Mutational analysis of a nanobody designed against Pseudomonas regulator of ribonuclease activity B

The target is regulator of ribonuclease activity B from Pseudomonas: MAILEDLMNQVPTDIDVLISLDAQGDNFNTQRDVDFVFYAKALHQGEAAVGFINDFRFGTAKLETVSEEQHRILVTIHSQITQEVILCLSGYMACLARLFDLDYDGWGCIAQRPT

The starting nanobody, numbered sequentially along its chain, is: QWQLVESGGGLVQAGGSLRLSCTASGFDYDINLMGWYRQTAGNEREWVAWILIGGNTKYADSVKGRFTISRDNAKNTVYLQMNSLKPEDTAVYYCAASDRPYSGRNPLAYWGQGTPVTVSS

Modelled complex:
Amino acid sequence: MAILEDLMNQVPTDIDVLISLDAQGDNFNTQRDVDFVFYAKALHQGEAAVGFINDFRFGTAKLETVSEEQHRILVTIHSQITQEVILCLSGYMACLARLFDLDYDGWGCIAQRPT
Amino acid sequence: QWQLVESGGGLVQAGGSLRLSCTASGFDYDINLMGWYRQTAGNEREWVAWILIGGNTKYADSVKGRFTISRDNAKNTVYLQMNSLKPEDTAVYYCAASDRPYSGRNPLAYWGQGTPVTVSS
């Protein structure tokens, strides 16, 4: 099952980012902008996904054409990054990619260290 | 002004080795992710490998076991040791830098000018 394999494969990658942020002293409970990145081959697929995300206001989506056959979608969600939150958000992004025929590439954020 | 300066490219026979270097300067933050990407004419830029400031690495399947990425944080320098080179490794290799770790292949990043690598048979 392709989506189940995608979800299973992304968990170690998500945890690797959390391990890196933890090693930098990040406080996972601090809210920050978390960026999720997708790629679309067709502009209309990107436009549909951006419309859906922005209409339902669970984040802010922007579309940028990188080349004729590559369109980047940046979804920003202001959130904490505890493991449960990240696995749920990243899993939802994998499902959105399947629904809109996108490539979900991954996520990142700037480390938030306590002062 | 920030800079990313690649070096180490060139012409090499199949089965040979090259070591690429990229030095970052002029960034007013710690560079969290450094990476290598490559591009052939008429194609999109392809991810090769990245390394995080803490040492975590990730490689494209096409280079696993042949390429090794490493970094020297004191010098803000990333290296790509390319062994067992094949003609299909021929490309322009670009250095990338980002202020944040990233779980995927193609982060939003700053890019170097590229260093050409040609692998002949």

All structures and mutation effects described here are inferred from computational predictions, not measured.

The first step is Ser103Trp, in the binder's CDR3 loop. The serine rests against target Thr13 and hydrogen bonds to the backbone of target Trp107 through both its own backbone and its side chain. The predicted effect on binding is strongly unfavorable. The variant cannot be placed reliably on the target, probably because an indole is too bulky for a spot where the two backbones meet. The starting sequence remains the working design.

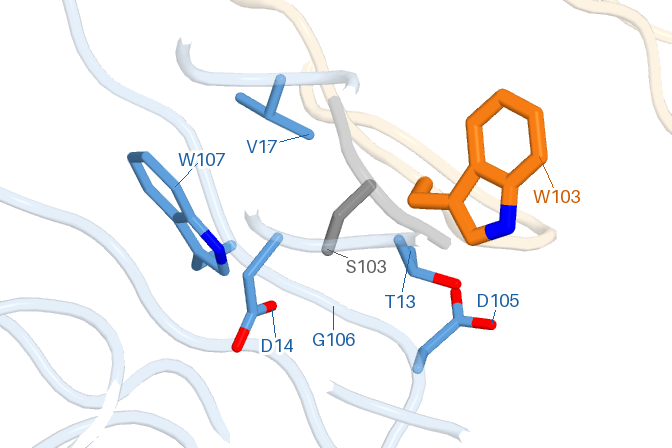
Ser103Trp near target Thr13 and Trp107, with the old side chain in gray, the new one in orange and target residues in blue. The close-ups each come from a single predicted structure, whose polar contacts are dashed; the text goes by what most predictions agree on, which may be fewer bonds.

The second step, Asp99Glu, lengthens an acidic CDR3 residue that lies against target Ile110. The variant is predicted to bind more tightly than the working design. Glu99 keeps the same partner, while binder Asn32, Trp50 and Ile53 gain packing against target Gln24, Thr13 and Ser20, respectively. A hydrogen bond to target Tyr39 and packing against target Arg72 are lost. The extra methylene may let the binder settle differently against the target's helix. The mutation is carried forward.

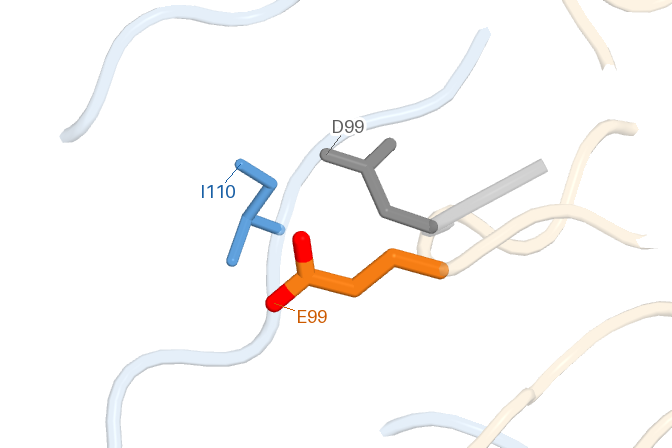
Asp99Glu beside target Ile110.

Next, Ser103Ile puts a branched hydrocarbon in place of the serine that contacts target Thr13 and Trp107. After this mutation, the binder is expected to hold the target far more loosely than the working design does. No dependable binding arrangement emerges. Isoleucine cannot supply the serine's side-chain hydrogen bond and probably crowds the neighboring backbone, and it is not kept.

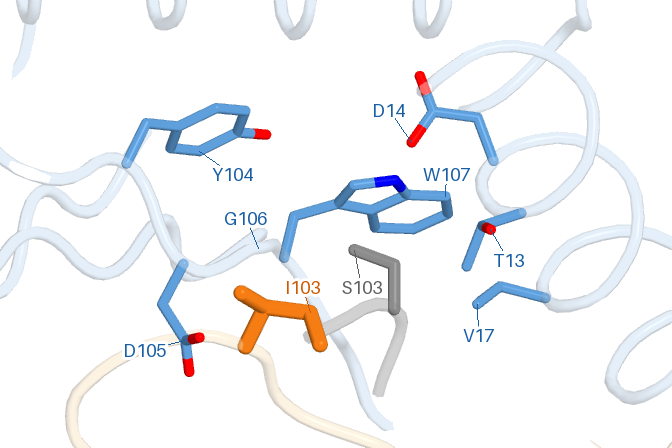
Ser103Ile, overlaid on the earlier design's pose, near target Thr13, Val17 and Trp107.

The fourth step combines Glu99His, Arg100Lys and Tyr102Leu in CDR3. Glu99 touches target Ile110, and Arg100 forms a salt bridge with target Asp35 while lying against Cys109 and Ile110. Tyr102 covers target Val37 and the strand from Asp105 to Trp107, hydrogen bonding to Asp105. Together the mutations sharply lower predicted affinity and are dropped. The binder's position becomes uncertain. Losing the aromatic ring could matter, but so could either of the other changes.

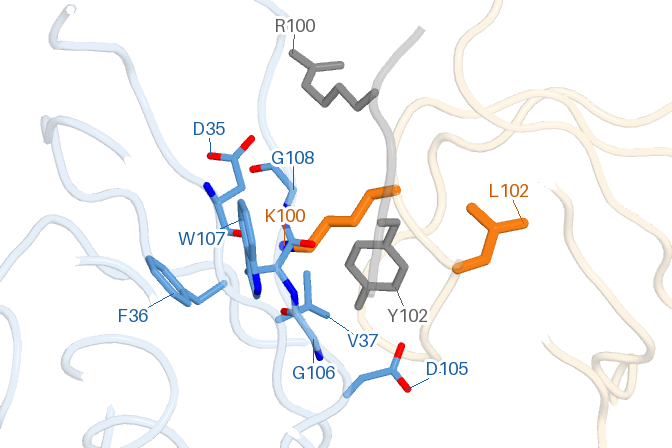
Tyr102Leu and Arg100Lys, overlaid on the earlier design's pose, near target Asp35, Val37 and Trp107.

Ser103Arg then replaces the serine next to target Thr13 and Trp107 with a long, positively charged residue. Carrying it, the modelled complex appears much less stable than the working design, so serine stays. No clear docking is found. Although target Asp14 offers an opposite charge nearby, arginine is likely too large for the space.

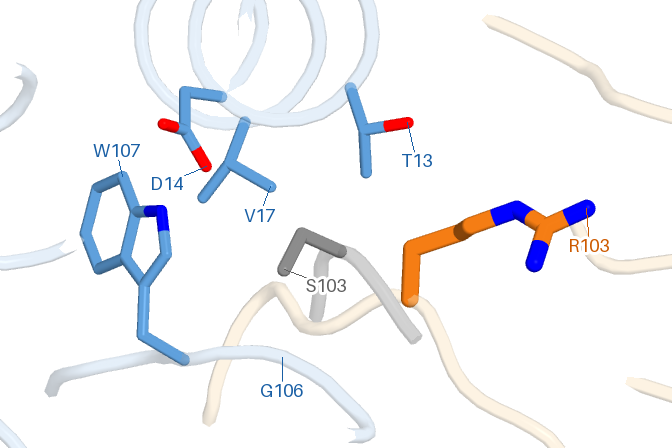
Ser103Arg near target Thr13, Asp14 and Trp107.

The sixth step, Tyr102Gln, exchanges the ring that covers target Val37 and Asp105 to Trp107 for a flexible amide. The computed effect is highly unfavorable, and the mutation is discarded. Gln102 hydrogen bonds to the backbone of target Asp105 and still touches Trp107, but the rest of the ring's packing is gone, as are contacts made by binder Trp50 and Ile53. This suggests that the target's strand surface needs a broad side chain, for which a hydrogen bond is no substitute.

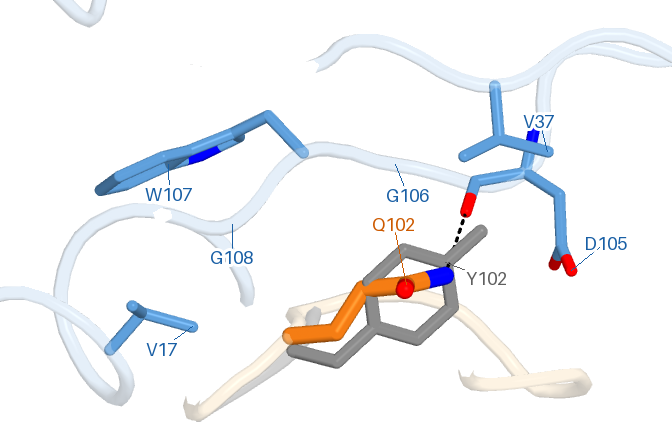
Tyr102Gln near target Val37, Asp105 and Trp107.

The seventh step joins Arg100Gln, Tyr102Phe and Arg105Ile. Arg100 pairs with target Asp35, while Tyr102 and the backbone of binder Arg105 both hydrogen bond to target Asp105. This variant is predicted to bind much less tightly than the working design and is set aside. Gln100 trades the salt bridge for a hydrogen bond, Phe102 keeps the ring's packing without its hydrogen bond, and Ile105 retains the backbone bond. Weaker polar pairing with the target's aspartates is a plausible cause, though no single mutation can be blamed.

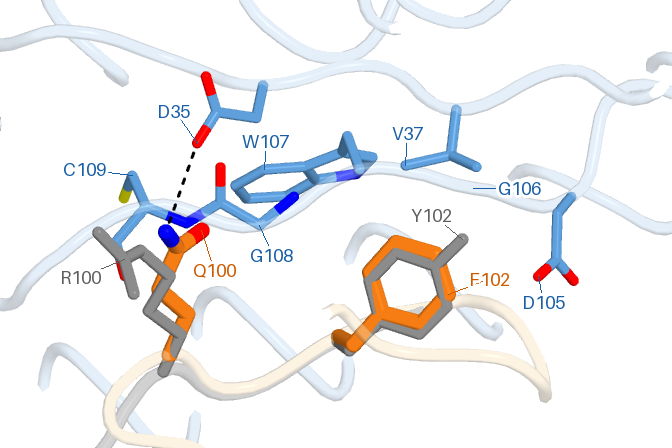
Tyr102Phe and Arg100Gln near target Asp35, Val37 and Asp105.

Tyr102Arg, Ser103Asp and Asn106Ser follow together. The tyrosine and serine engage the target strand around Trp107, and Asn106 lies against target Tyr39 with its backbone bonded to target Asp105. After these changes, the binder's predicted grip is far looser than that of the working design, and none is retained. The variant has no well-defined position on the target. Two new charges may be hard to accommodate in this closely packed stretch, but the individual effects are unresolved.

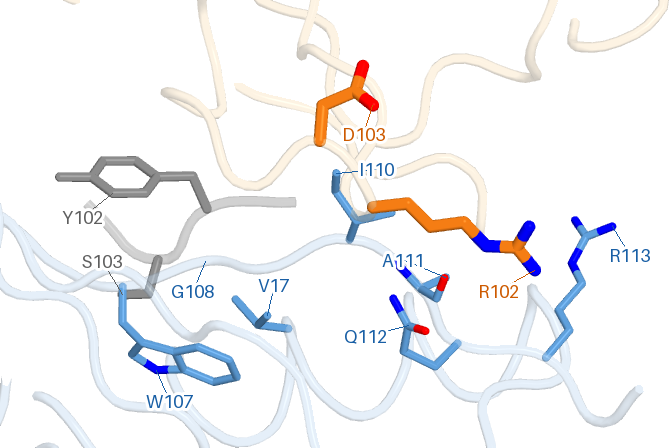
Tyr102Arg and Ser103Asp, overlaid on the earlier design's pose, with target Val17, Trp107 and Ile110.

The ninth step, Asp30Tyr, alters a CDR1 residue that forms a salt bridge with target Arg113. The mutation lowers predicted affinity, so aspartate stays. Tyr30 leans against the arginine instead, and binder Trp50 loses its packing with target Thr13. A neutral ring apparently does not make up for the lost charge pair.

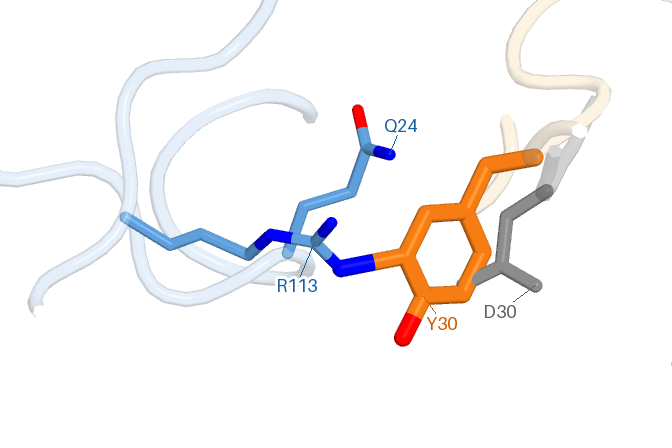
Asp30Tyr near target Gln24 and Arg113.

The tenth step combines Asp30Leu, Ser103Arg and Leu108Trp. Asp30 pairs with target Arg113, Ser103 bonds to target Trp107, and Leu108 in CDR3 only grazes target Arg72. With these mutations, the computed complex appears far less stable than the working design, which is unchanged. Its geometry is too uncertain to assign contacts. Ser103Arg had a similar effect alone and could account for the result, so little is learned about the other two.

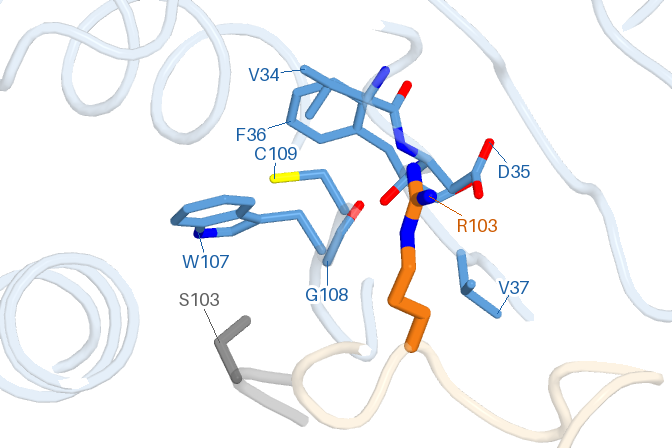
Ser103Arg, overlaid on the earlier design's pose, with target Asp35, Val37 and Trp107.

Pro101Ala next replaces a CDR3 proline that sits against Val17 and Leu21 on the target's helix. The predicted effect is favorable. Ala101 keeps the Leu21 contact and forms a backbone-to-backbone hydrogen bond with target Cys109. Proline has no amide hydrogen to donate, so freeing this group probably lets the loop pair more fully with the target. Elsewhere, binder Ser103 gains packing against target Trp107 and the contacts lost with Asp99Glu return, while the helix packing gained in that step recedes. Ala101 joins Glu99 in the working design.

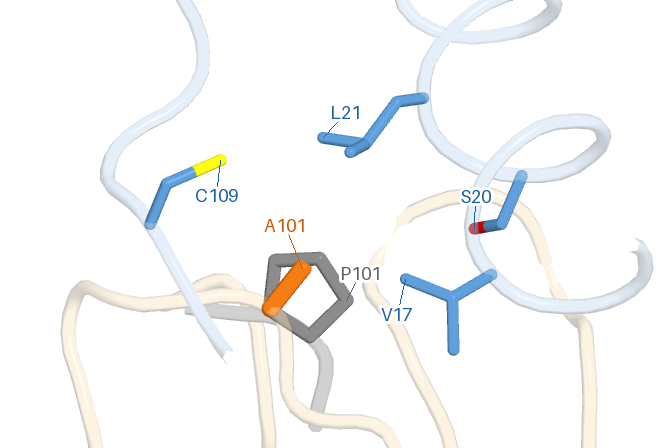
Pro101Ala near target Val17, Leu21 and Cys109.

The twelfth step, Leu52Val, shortens a CDR2 residue that only brushes target Ser20 and Gln24. The variant is predicted to bind far less tightly than the working design, and leucine is kept. Val52 still skims Ser20, binder Glu99 loses its packing against target Ile110, and binder Asn106 gains a hydrogen bond to target Asp105. These modest shifts do not explain so large an effect.

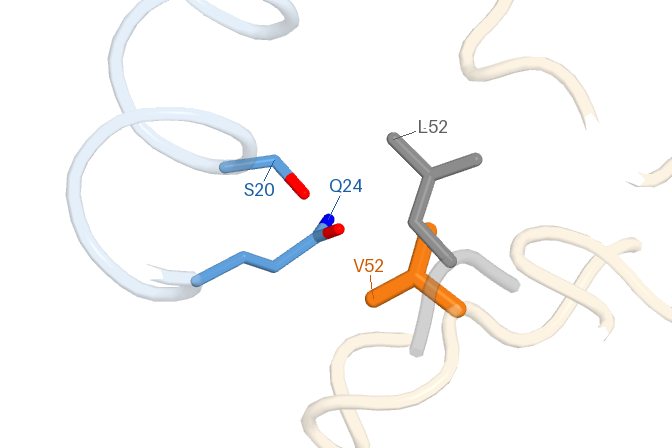
Leu52Val near target Ser20 and Gln24.

The thirteenth step brings together Ile53Tyr, Arg100Tyr and Tyr102Trp. Ile53 in CDR2 touches target Gln24, Arg100 makes the salt bridge to target Asp35, and Tyr102 covers target Val37 and Asp105 to Trp107. After these mutations, the binder is expected to hold the target more tightly than the working design does. Tyr53 extends to target Ala23, while Tyr100 hydrogen bonds to target Asp35 and lies along Gly108 to Ile110. Trp102 keeps a hydrogen bond to target Asp105 and spreads onto Asp35 and Gly108. Binder Asn32 and Trp50 gain helix contacts, and binder Asn106 lets go of target Tyr39. Larger aromatic surfaces that still hydrogen bond may explain the gain, although the credit cannot be divided. All three are carried forward.

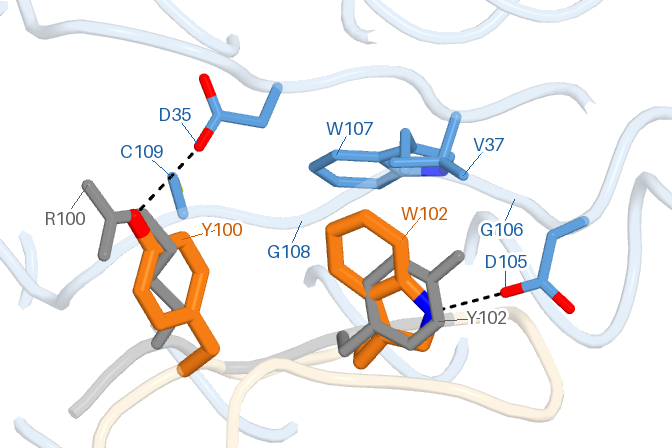
Tyr102Trp and Arg100Tyr near target Asp35, Val37, Asp105 and Gly108.

Ala101Ser then adds a hydroxyl to the residue that touches target Leu21 and pairs with the backbone of target Cys109. This leaves predicted affinity about unchanged. Ser101 preserves both contacts and adds a hydrogen bond to the backbone of target Val17, which may only repay the cost of removing the hydroxyl from water. The working design keeps alanine.

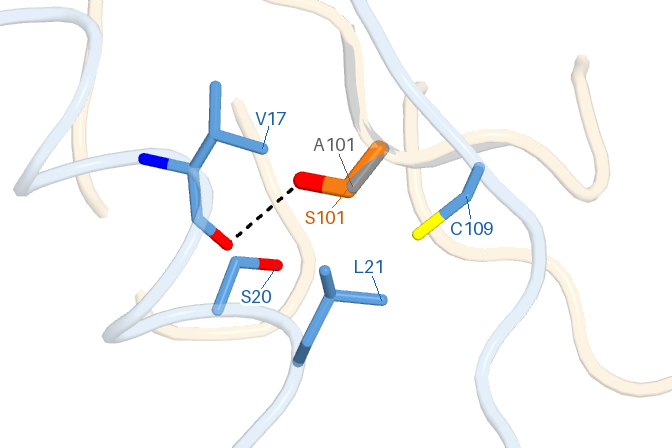
Ala101Ser near target Val17, Leu21 and Cys109.

The fifteenth step, Ser103Asn, puts an amide in place of the hydroxyl that bonds to the backbone of target Trp107. Carrying it, the modelled complex appears much less stable than the working design, and it is not adopted. Asn103 keeps the bonds to Trp107 and adds others to target Thr13 and Asp14. However, binder Trp102 loses its hydrogen bond to target Asp105, and binder Trp50 and Leu52 lose their packing against target Thr13 and Val17. The larger residue seems to make its own contacts by displacing those of its neighbors.

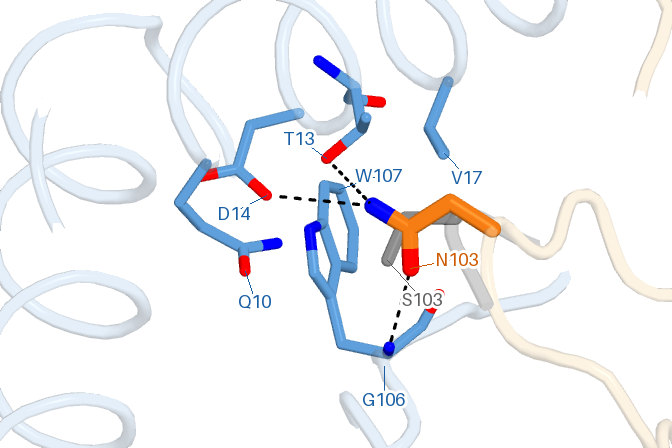
Ser103Asn near target Thr13, Asp14, Val17 and Trp107.

The sixteenth step combines Ile31Thr, Trp102Tyr and Asn106Pro. Ile31 in CDR1 lightly touches target Gln24, Trp102 spans the target's strands, and the backbone of Asn106 bonds to target Asp105. The computed effect is strongly unfavorable, and the set is rejected. Thr31 remains peripheral, Tyr102 no longer covers target Asp35, and Pro106 makes no lasting contact. The salt bridge from binder Asp30 to target Arg113 also disappears. Proline's missing amide hydrogen and the smaller ring at 102 could both contribute.

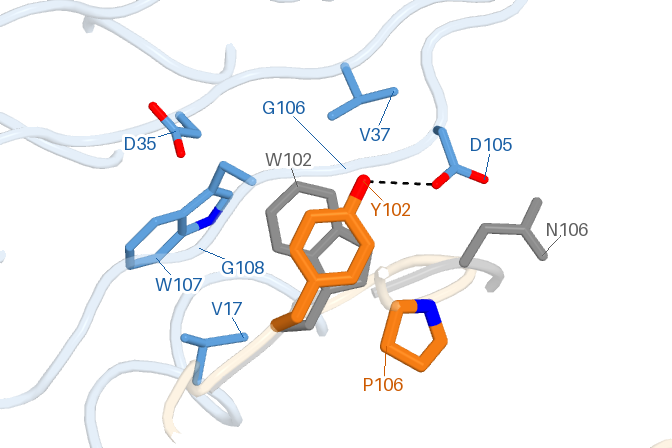
Trp102Tyr and Asn106Pro near target Asp35, Val37 and Asp105.

The best design overall carries Ile53Tyr, Asp99Glu, Arg100Tyr, Pro101Ala and Tyr102Trp. Its interface is modelled with confidence, and it is predicted to bind far better than the starting nanobody. Its sequence is: QWQLVESGGGLVQAGGSLRLSCTASGFDYDINLMGWYRQTAGNEREWVAWILYGGNTKYADSVKGRFTISRDNAKNTVYLQMNSLKPEDTAVYYCAASEYAWSGRNPLAYWGQGTPVTVSS

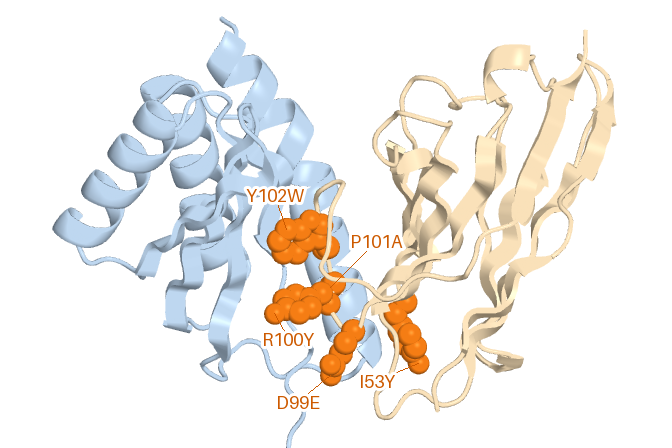
The whole final complex, with the target in pale blue, the binder in pale orange and side chains that differ from the start as orange spheres.

Against this target, the predictions favor a CDR3 that pairs with the target's backbone at Trp107 and Cys109 and covers the adjoining surface with aromatic rings. Binder position 101 suits a small residue with a free backbone amide, either alanine or serine. Position 103 favors serine, since every larger residue tried there fares much worse, even one that adds hydrogen bonds. Position 102 favors an aromatic side chain that can hydrogen bond to target Asp105, and position 100 one that engages target Asp35 while lying along Cys109 and Ile110. The best combination has Trp102 and Tyr100, together with Tyr53 against the target's helix.

Around this core, the predictions favor glutamate over aspartate at binder position 99, leucine over valine at 52, and an acidic residue at 30 facing target Arg113. In the best design, binder Arg105 also forms salt bridges with target Asp103 and Asp105. The changes to avoid are added bulk at binder position 103, loss of the ring at 102, and proline where the backbone donates a hydrogen bond, as at 101 and possibly 106.